# A nanobody against the helical face of a DUF2019 protein

A glutamate stood out on one helix of the target, a DUF2019 domain-containing protein from Bacillales. The starting nanobody met this one side chain with packing, hydrogen bonding and a salt bridge. Every structure and outcome described here was predicted by a model, and none was measured.

Target sequence: MEINNLVENCIKSAIEFGVATYEAGESARKRNHLYDKNFKNFKTLKSLGSKGIDELEKLLEHSSDYVKYSAATHLLSVKEEKAKMVLNRLVSKPKGFGFNVDMLIIEWDQGNLREYLG

Starting nanobody: QVQLQESGGGSVQAGGSLTLSCAASGYTSPIYIIGWFRQAPGKENEGVAAINSGDGRTTYADSVKGRFTISRDNAKDTVYLRMNSLKPEDTAIYYCASLDLDPSSGWIIDYWGQGTQVTVSS

Predicted complex (target, then binder):
Amino acid sequence: MEINNLVENCIKSAIEFGVATYEAGESARKRNHLYDKNFKNFKTLKSLGSKGIDELEKLLEHSSDYVKYSAATHLLSVKEEKAKMVLNRLVSKPKGFGFNVDMLIIEWDQGNLREYLG
Amino acid sequence: QVQLQESGGGSVQAGGSLTLSCAASGYTSPIYIIGWFRQAPGKENEGVAAINSGDGRTTYADSVKGRFTISRDNAKDTVYLRMNSLKPEDTAIYYCASLDLDPSSGWIIDYWGQGTQVTVSS
């Protein structure tokens, strides 16, 4: 699998999921399908080891908040300080998206997600 | 697979009350988070309230604090949103969503229910 294609798929799926979930009001079935697709893409990128982690770190600087969120979530277990810095800025974003980011940070700080996001 | 089913929506006059239910199934983990979100036509999705299934911690959006209460039935996988002092601005489709912490699969699941309509007339 070519890493550049995987990175592009991660960007596309993160934006598709975020828009469908927080902006467009898509059906539950479509939202859940897009979630699964996006989670699989980012987990696959992370599974490439140091090369994948380097690419996830670059995505923390992407212009899309949805891309930043997905990259930071998958980096929590390996680049916690950098990932939390990005997530903490996203909490201030409006409405459902910021609320969801806050829930993720709270559960991570309580130790509840480490076995899953690692 | 996690499945979520909302119920309890309807029409009510301003100042009235409604209780929404979210029946959740398919979890293999003892710890999961159920949240309520809402979306009115032409507006962005908005978080409302969330509850952690393990320790019962709750979080509320500022716009609903003091009016809405999220709770969980200890014996069942059902989460409730009791909505008091309803305002026309609370009119929306309400969705429950989950973050499932499944250690056996290594997946984190962020699934959404299909929604239930709440209409508050002035």

Residues are numbered sequentially along each chain, without an antibody scheme. The glutamate was target E107, engaged by binder I33 in CDR1 and by N52 and R57 in CDR2. Binder F37 and A50 covered target F99 and M103, while CDR3 reached target Y35 and Y116. The nanobody's framework also took part, with N45 and W112 lying against the target around T21, Y22 and R31.

## CDR3 beside target Y35

The first mutant combined D100T and I108S, and its predicted binding was stronger than that of the start. Binder position 100 had no lasting contact in either form. Binder I108 had only grazed target Y35, whereas serine settled against it, perhaps because a smaller side chain fitted beside the ring. Neither edit could be credited alone, and both entered the running best.

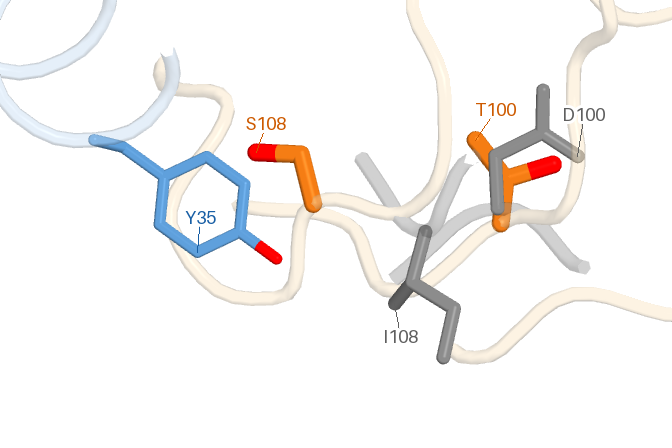
I108S and D100T near target Y35, with the old binder laid onto the new pose, old side chains in gray, new ones in orange and the target's in blue. Dashes in these pictures mark polar contacts in a single prediction; some don't hold up in repeat predictions, and the text doesn't count them.

W107P was expected to reduce affinity and was dropped. The binder's tryptophan had rested on target F39, L104 and Y116. Proline kept F39 and Y116 but lost L104, and the backbone hydrogen bond moved from target Y116 to Y35. Its small ring probably covered too little of this hydrophobic surface.

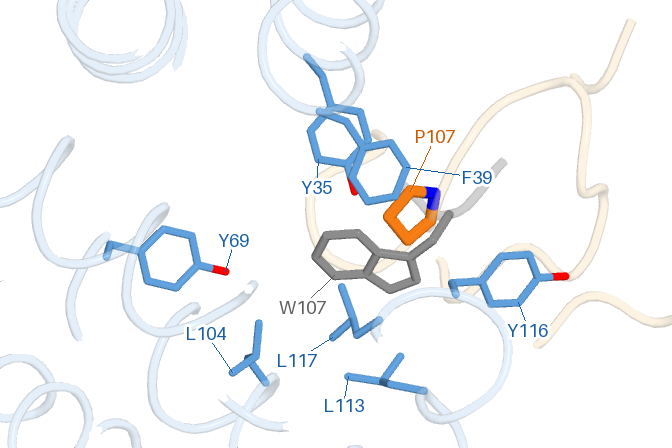
W107P among target residues including Y35, F39, L104 and Y116.

With D110W and Y111N, the nanobody was less likely to bind, by the model. Binder D110 had touched target F17 and hydrogen-bonded to Y22, while binder Y111 had lain on target N32. The mutant could not be placed reliably, so its contacts offered no explanation. Neither edit was kept.

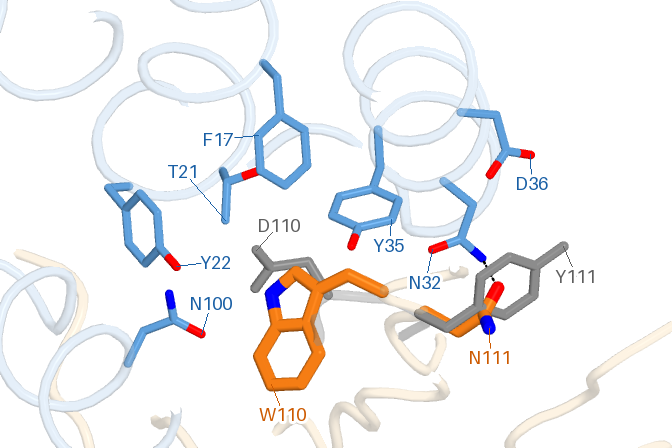
D110W and Y111N near target F17, Y22, N32 and D36.

Predicted binding was much weaker for S108I with I109P, and the running best stood. Binder S108 had sat against target Y35, and binder I109 had brushed target Y35, Y69 and N100. The new pose was uncertain. Proline may have constrained the loop badly, but its effect could not be separated from that of the restored isoleucine.

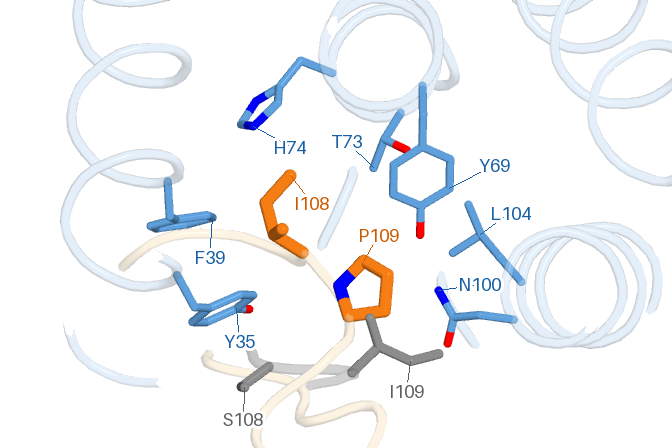
S108I and I109P near target Y35, F39, Y69 and N100.

## The loops around target E107

R57S weakened predicted binding and was set aside. In CDR2, the arginine had formed a salt bridge with target E107 and leaned on Q110. Serine only skimmed Q110, presumably lacking both the reach and the charge to do more.

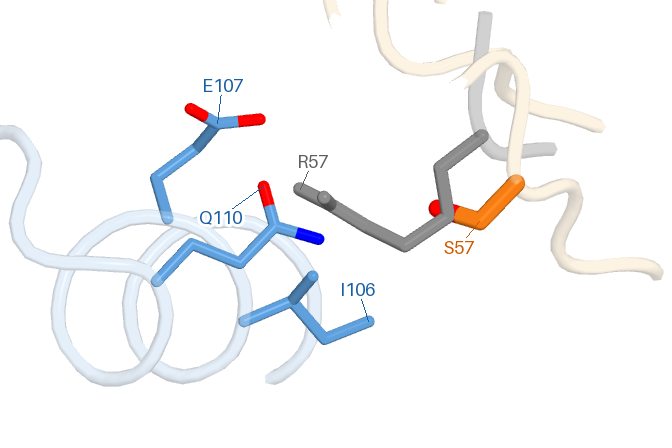
R57S beside target I106, E107 and Q110.

The pair I33Y and S108D was expected to reduce affinity, and neither was retained. Binder I33 had contacted target E107, and binder S108 target Y35. The edits added bulk to CDR1 and negative charge to CDR3, but without a dependable pose the cause remained open.

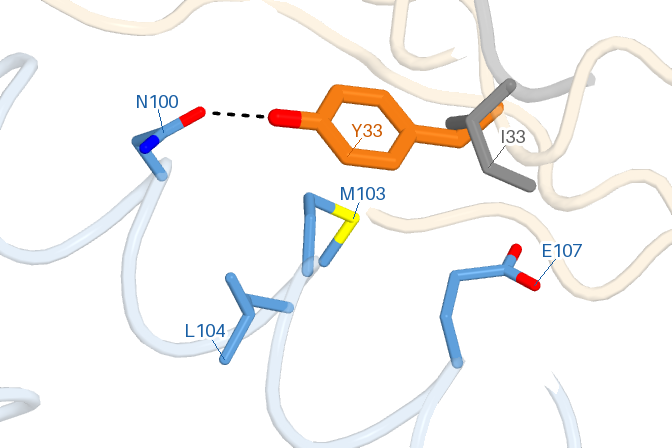
I33Y with target N100, M103, L104 and E107.

A mutant carrying L99I and L101F in CDR3 was less likely to bind, by the model, and was discarded. Binder L99 had packed against target E107 and L113, whereas isoleucine, which branches nearer the backbone, only just reached L113. Phenylalanine at binder position 101 met target Y116 as leucine had. Binder Q39 also lost its hydrogen bond to target R31, so the cost may have had several sources.

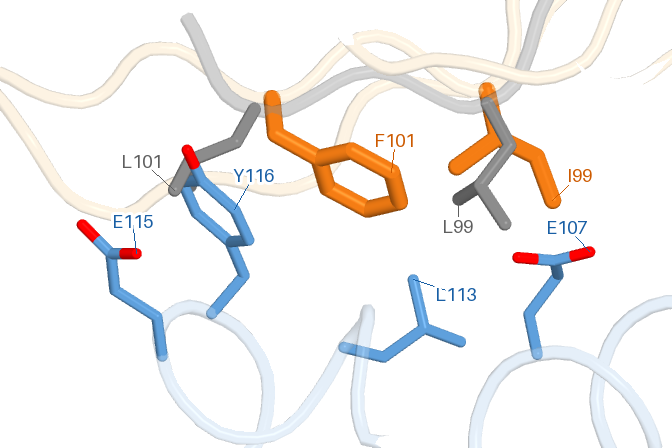
L99I and L101F with target E107, L113, E115 and Y116.

N52Y made predicted binding much stronger and joined the running best. The CDR2 asparagine had hydrogen-bonded to target E107, while tyrosine spread across target M103, I106 and E107. Next door, binder S53 gained hydrogen bonds to target E107 and Q110. Binder R57 lost its salt bridge, and binder T59 left target F99. Aromatic cover for the methionine and isoleucine, together with new polar partners for the glutamate, apparently outweighed these losses.

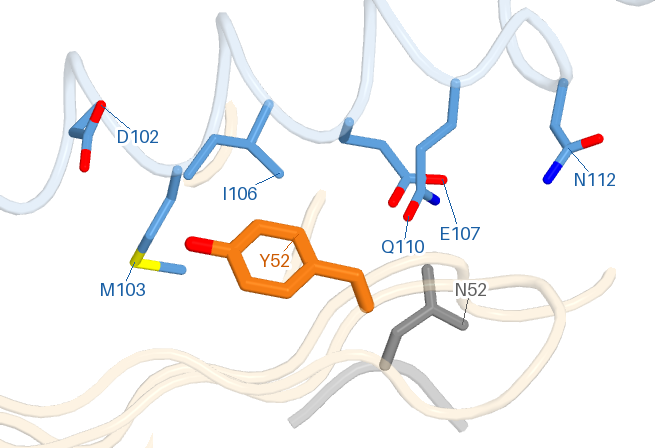
N52Y among target residues including M103, I106, E107 and Q110.

On its own, I33G was expected to reduce affinity, so the isoleucine stayed. It had been resting on target M103 and E107, and glycine exchanged that packing for a backbone hydrogen bond to E107. Binder P103 also parted from target Y116. In this setting, the new bond seemed not to repay the lost packing.

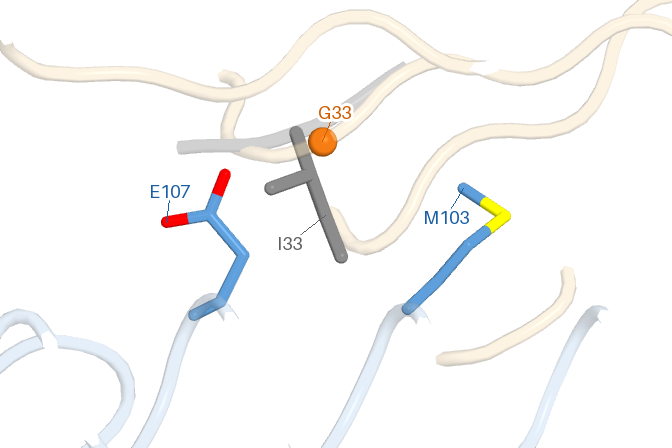
I33G beside target M103 and E107.

Predicted binding was weaker with I34Y, which was not kept. Both side chains made only glancing contact with target M103, although binder S53 lost its backbone hydrogen bond to target Q110. The larger CDR1 residue may have disturbed CDR2 indirectly.

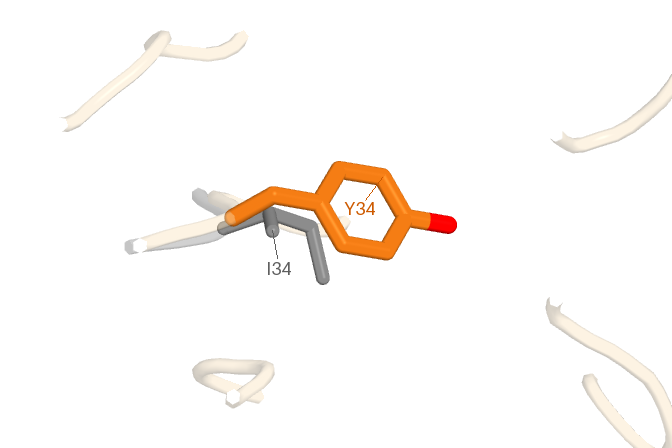
I34Y, with no target residue near enough to be drawn.

## CDR3 across target Y35 and F39

T100N made the nanobody more likely to bind, by the model, and was carried forward. Threonine, like the aspartate before it, had found no steady partner, but asparagine hydrogen-bonded to target Y35. Its neutral amide reaches farther than threonine and, unlike aspartate, can donate as well as accept a hydrogen bond, which may explain the preference.

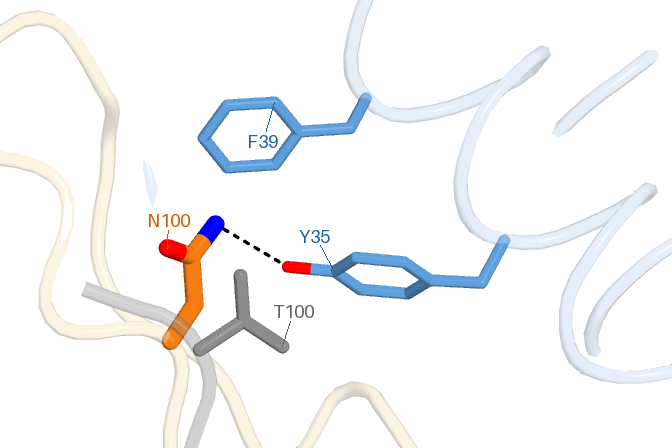
T100N with target Y35 and F39.

Tried on this running best, W107P was expected to reduce affinity greatly and was again dropped. The binder's tryptophan had by now nestled among target L104, E107, W108, L113 and L117. Proline instead touched target F39 and Y116, with a backbone hydrogen bond to Y35. As before, it appeared a poor substitute for a broad aromatic surface.

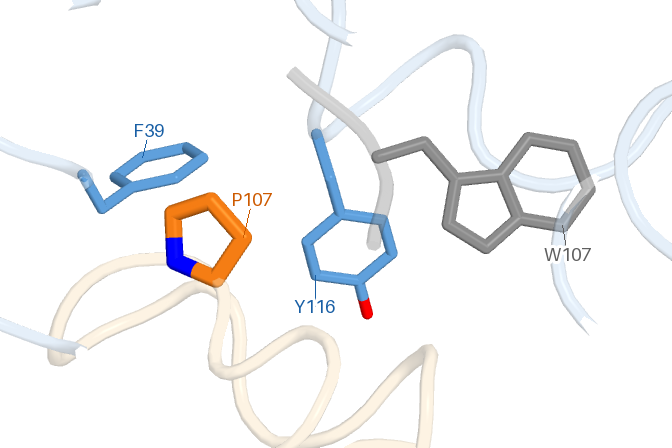
W107P near target F39 and Y116, with the old binder laid onto the new pose.

Together, S105R and D110R gave weaker predicted binding and were left behind. Binder S105 had contacted target F39, whereas arginine there held no partner. Binder position 110 traded packing on target Y35 for a hydrogen bond to target N100, and binder W107 lost touch with target W108. The size or charge of either arginine could have unsettled the loop.

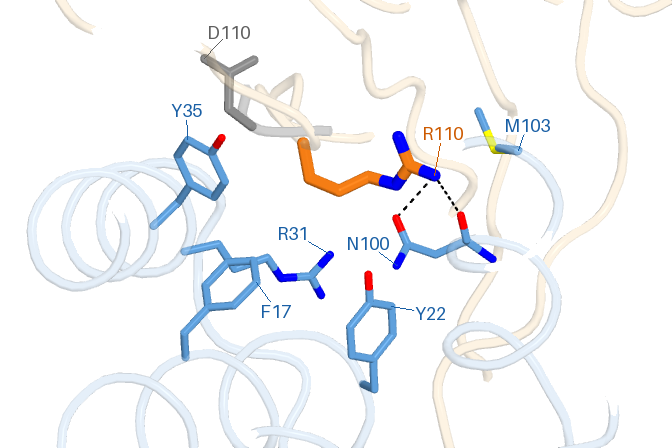
D110R among target residues including F17, Y22, Y35 and N100.

## CDR2 against target E107

The S53L mutant was far less likely to bind, by the model, so serine remained. Binder S53 had hydrogen-bonded to target E107 through both backbone and side chain, and also to target N112. Leucine has no hydroxyl and made no lasting contact. Binder Y32 moved against the same target residues, but its packing apparently could not replace the polar bonds.

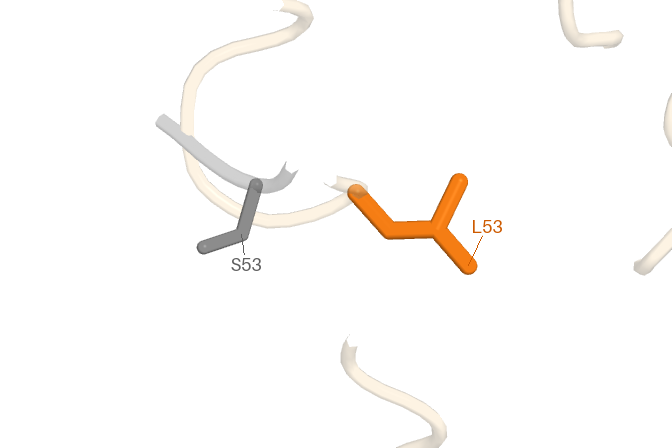
S53L, with the old binder laid onto the new pose and no target residue close enough to be drawn.

Reverting both Y52N and S108I made predicted binding much weaker, leaving the running best unchanged. Binder N52 regained its hydrogen bond to target E107, but the tyrosine's packing disappeared, as did the bonds from binder S53 to that glutamate. Binder I108 merely grazed target Y35, to which serine had been hydrogen-bonded. This agreed with the earlier N52Y result, although the share of each reversion was unknown.

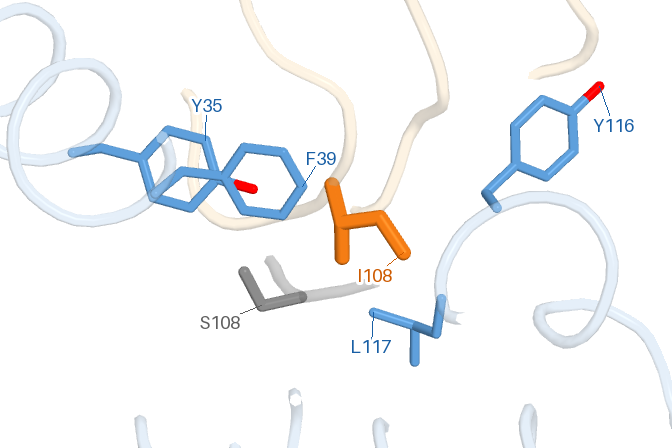
S108I near target Y35, F39, Y116 and L117, with the old binder laid onto the new pose.

## The surface facing target M103

I33G combined with I109S was expected to enhance affinity, and this mutant became the running best. Binder I33 had by then lost steady contact, and glycine supplied a backbone hydrogen bond to target E107. Binder position 109 gave up packing on target M103 for a faint touch on N32. Meanwhile, binder Y32 came against target E107 and N112 and hydrogen-bonded to E115, while binder W107 and D110 lost some packing. Since I33G alone had weakened predicted binding, the difference probably involved I109S, the intervening T100N, or both.

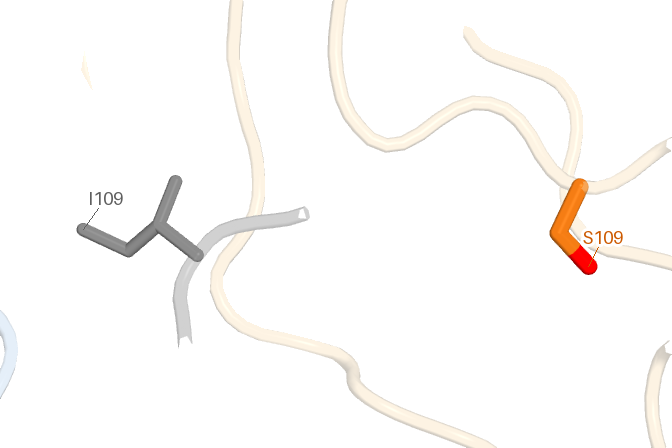
I109S, with the old binder laid onto the new pose and no target residue within drawing range.

Predicted binding was weaker after G35E and G54D, and neither was adopted. The binder's glycines had scarcely reached target M103 and Q110, respectively. The new glutamate lay on target M103 and hydrogen-bonded to target N100, and the aspartate bonded to Q110. However, binder F37 and A50 came away from target M103, and binder N45 lost its bond to the backbone of target T21. The added contacts seemed to displace more useful ones.

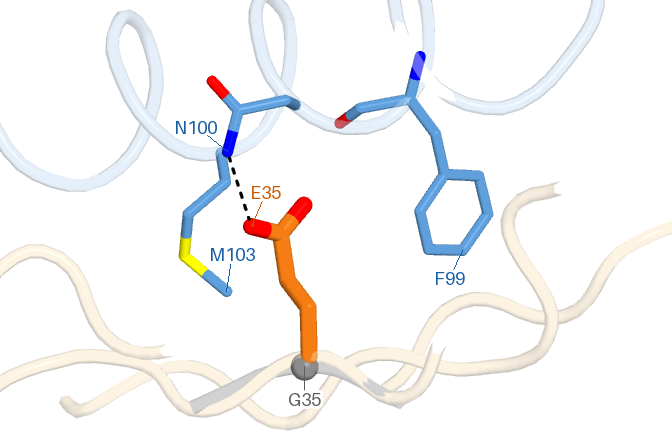
G35E with target F99, N100 and M103.

G35W left the nanobody far less likely to bind, by the model, and was rejected. Tryptophan pressed on target N100 and M103, where glycine had hardly made contact. Binder F37 again lost target M103, binder Y95 lost target R31, and binder Y111 lost its hydrogen bond to target D36. Both replacements of binder G35 suggested that there was little room for a large side chain.

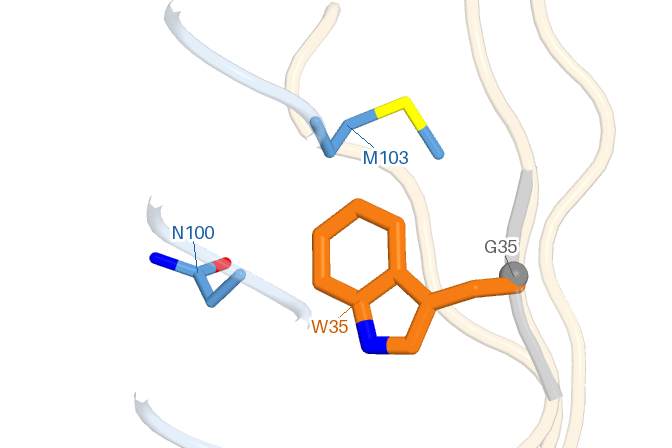
G35W beside target N100 and M103.

R57A with A97G was expected to reduce affinity sharply, and the running best was retained. Binder R57 had rested on target I106, and binder A97, at the base of CDR3, had lightly touched target M103. The model found no trustworthy pose, so contacts could not explain the loss.

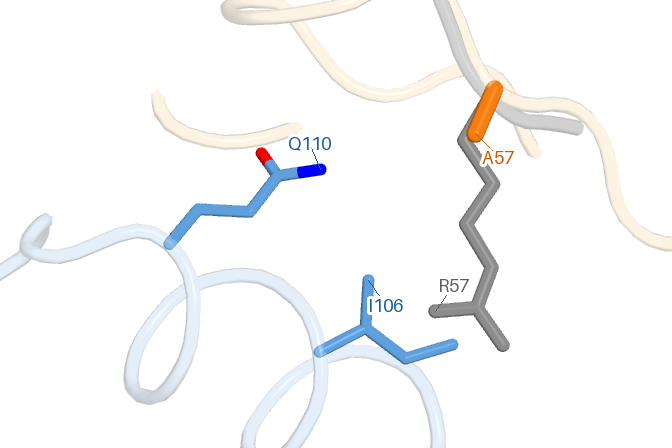
R57A near target I106 and Q110, with the mutant laid onto the earlier design's pose.

## The whole interface

The best design overall carried I33G, N52Y, D100N, I108S and I109S. Its predicted binding was much stronger than that of the start, and its interface was modelled with confidence.

Final nanobody: QVQLQESGGGSVQAGGSLTLSCAASGYTSPIYGIGWFRQAPGKENEGVAAIYSGDGRTTYADSVKGRFTISRDNAKDTVYLRMNSLKPEDTAIYYCASLNLDPSSGWSSDYWGQGTQVTVSS

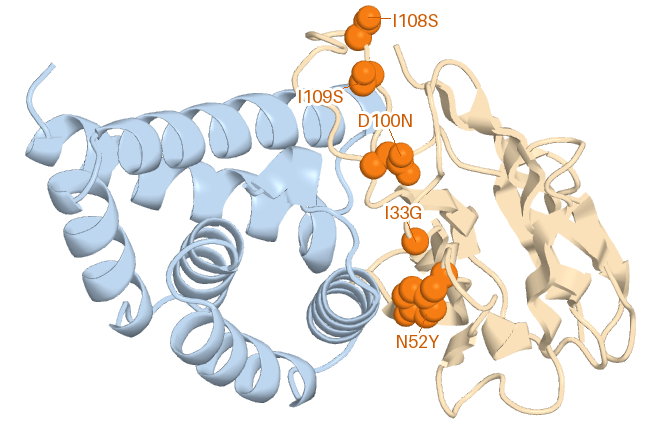
The final complex, with the target in pale blue, the binder in pale orange and side chains that differ from the start as orange spheres.

The predictions favored a binder that covered target M103 and I106 while offering hydrogen bonds to target E107. The clearest preferences were an aromatic side chain at binder position 52 and a small hydroxyl-bearing one at 53. In CDR3, they favored asparagine at 100 and tryptophan over proline at 107, although neither was among the final pose's main contacts. Glycine at binder position 33 and serines at 108 and 109 were favored only in combinations.

Binder Y32, L99, L101 and Y111 supplied further aromatic and aliphatic packing in the final model, and R57 lay on target I106. In the framework, F37 covered target F99 and M103, while Q39, N45 and W112 held the target around T21 to E23, R31 and N32. The predictions argued against large side chains at binder position 35, tyrosine at 34, leucine at 53, proline at 107 and a shortened side chain at 57. They also disfavored new contacts gained at the cost of lifting binder F37 off target M103.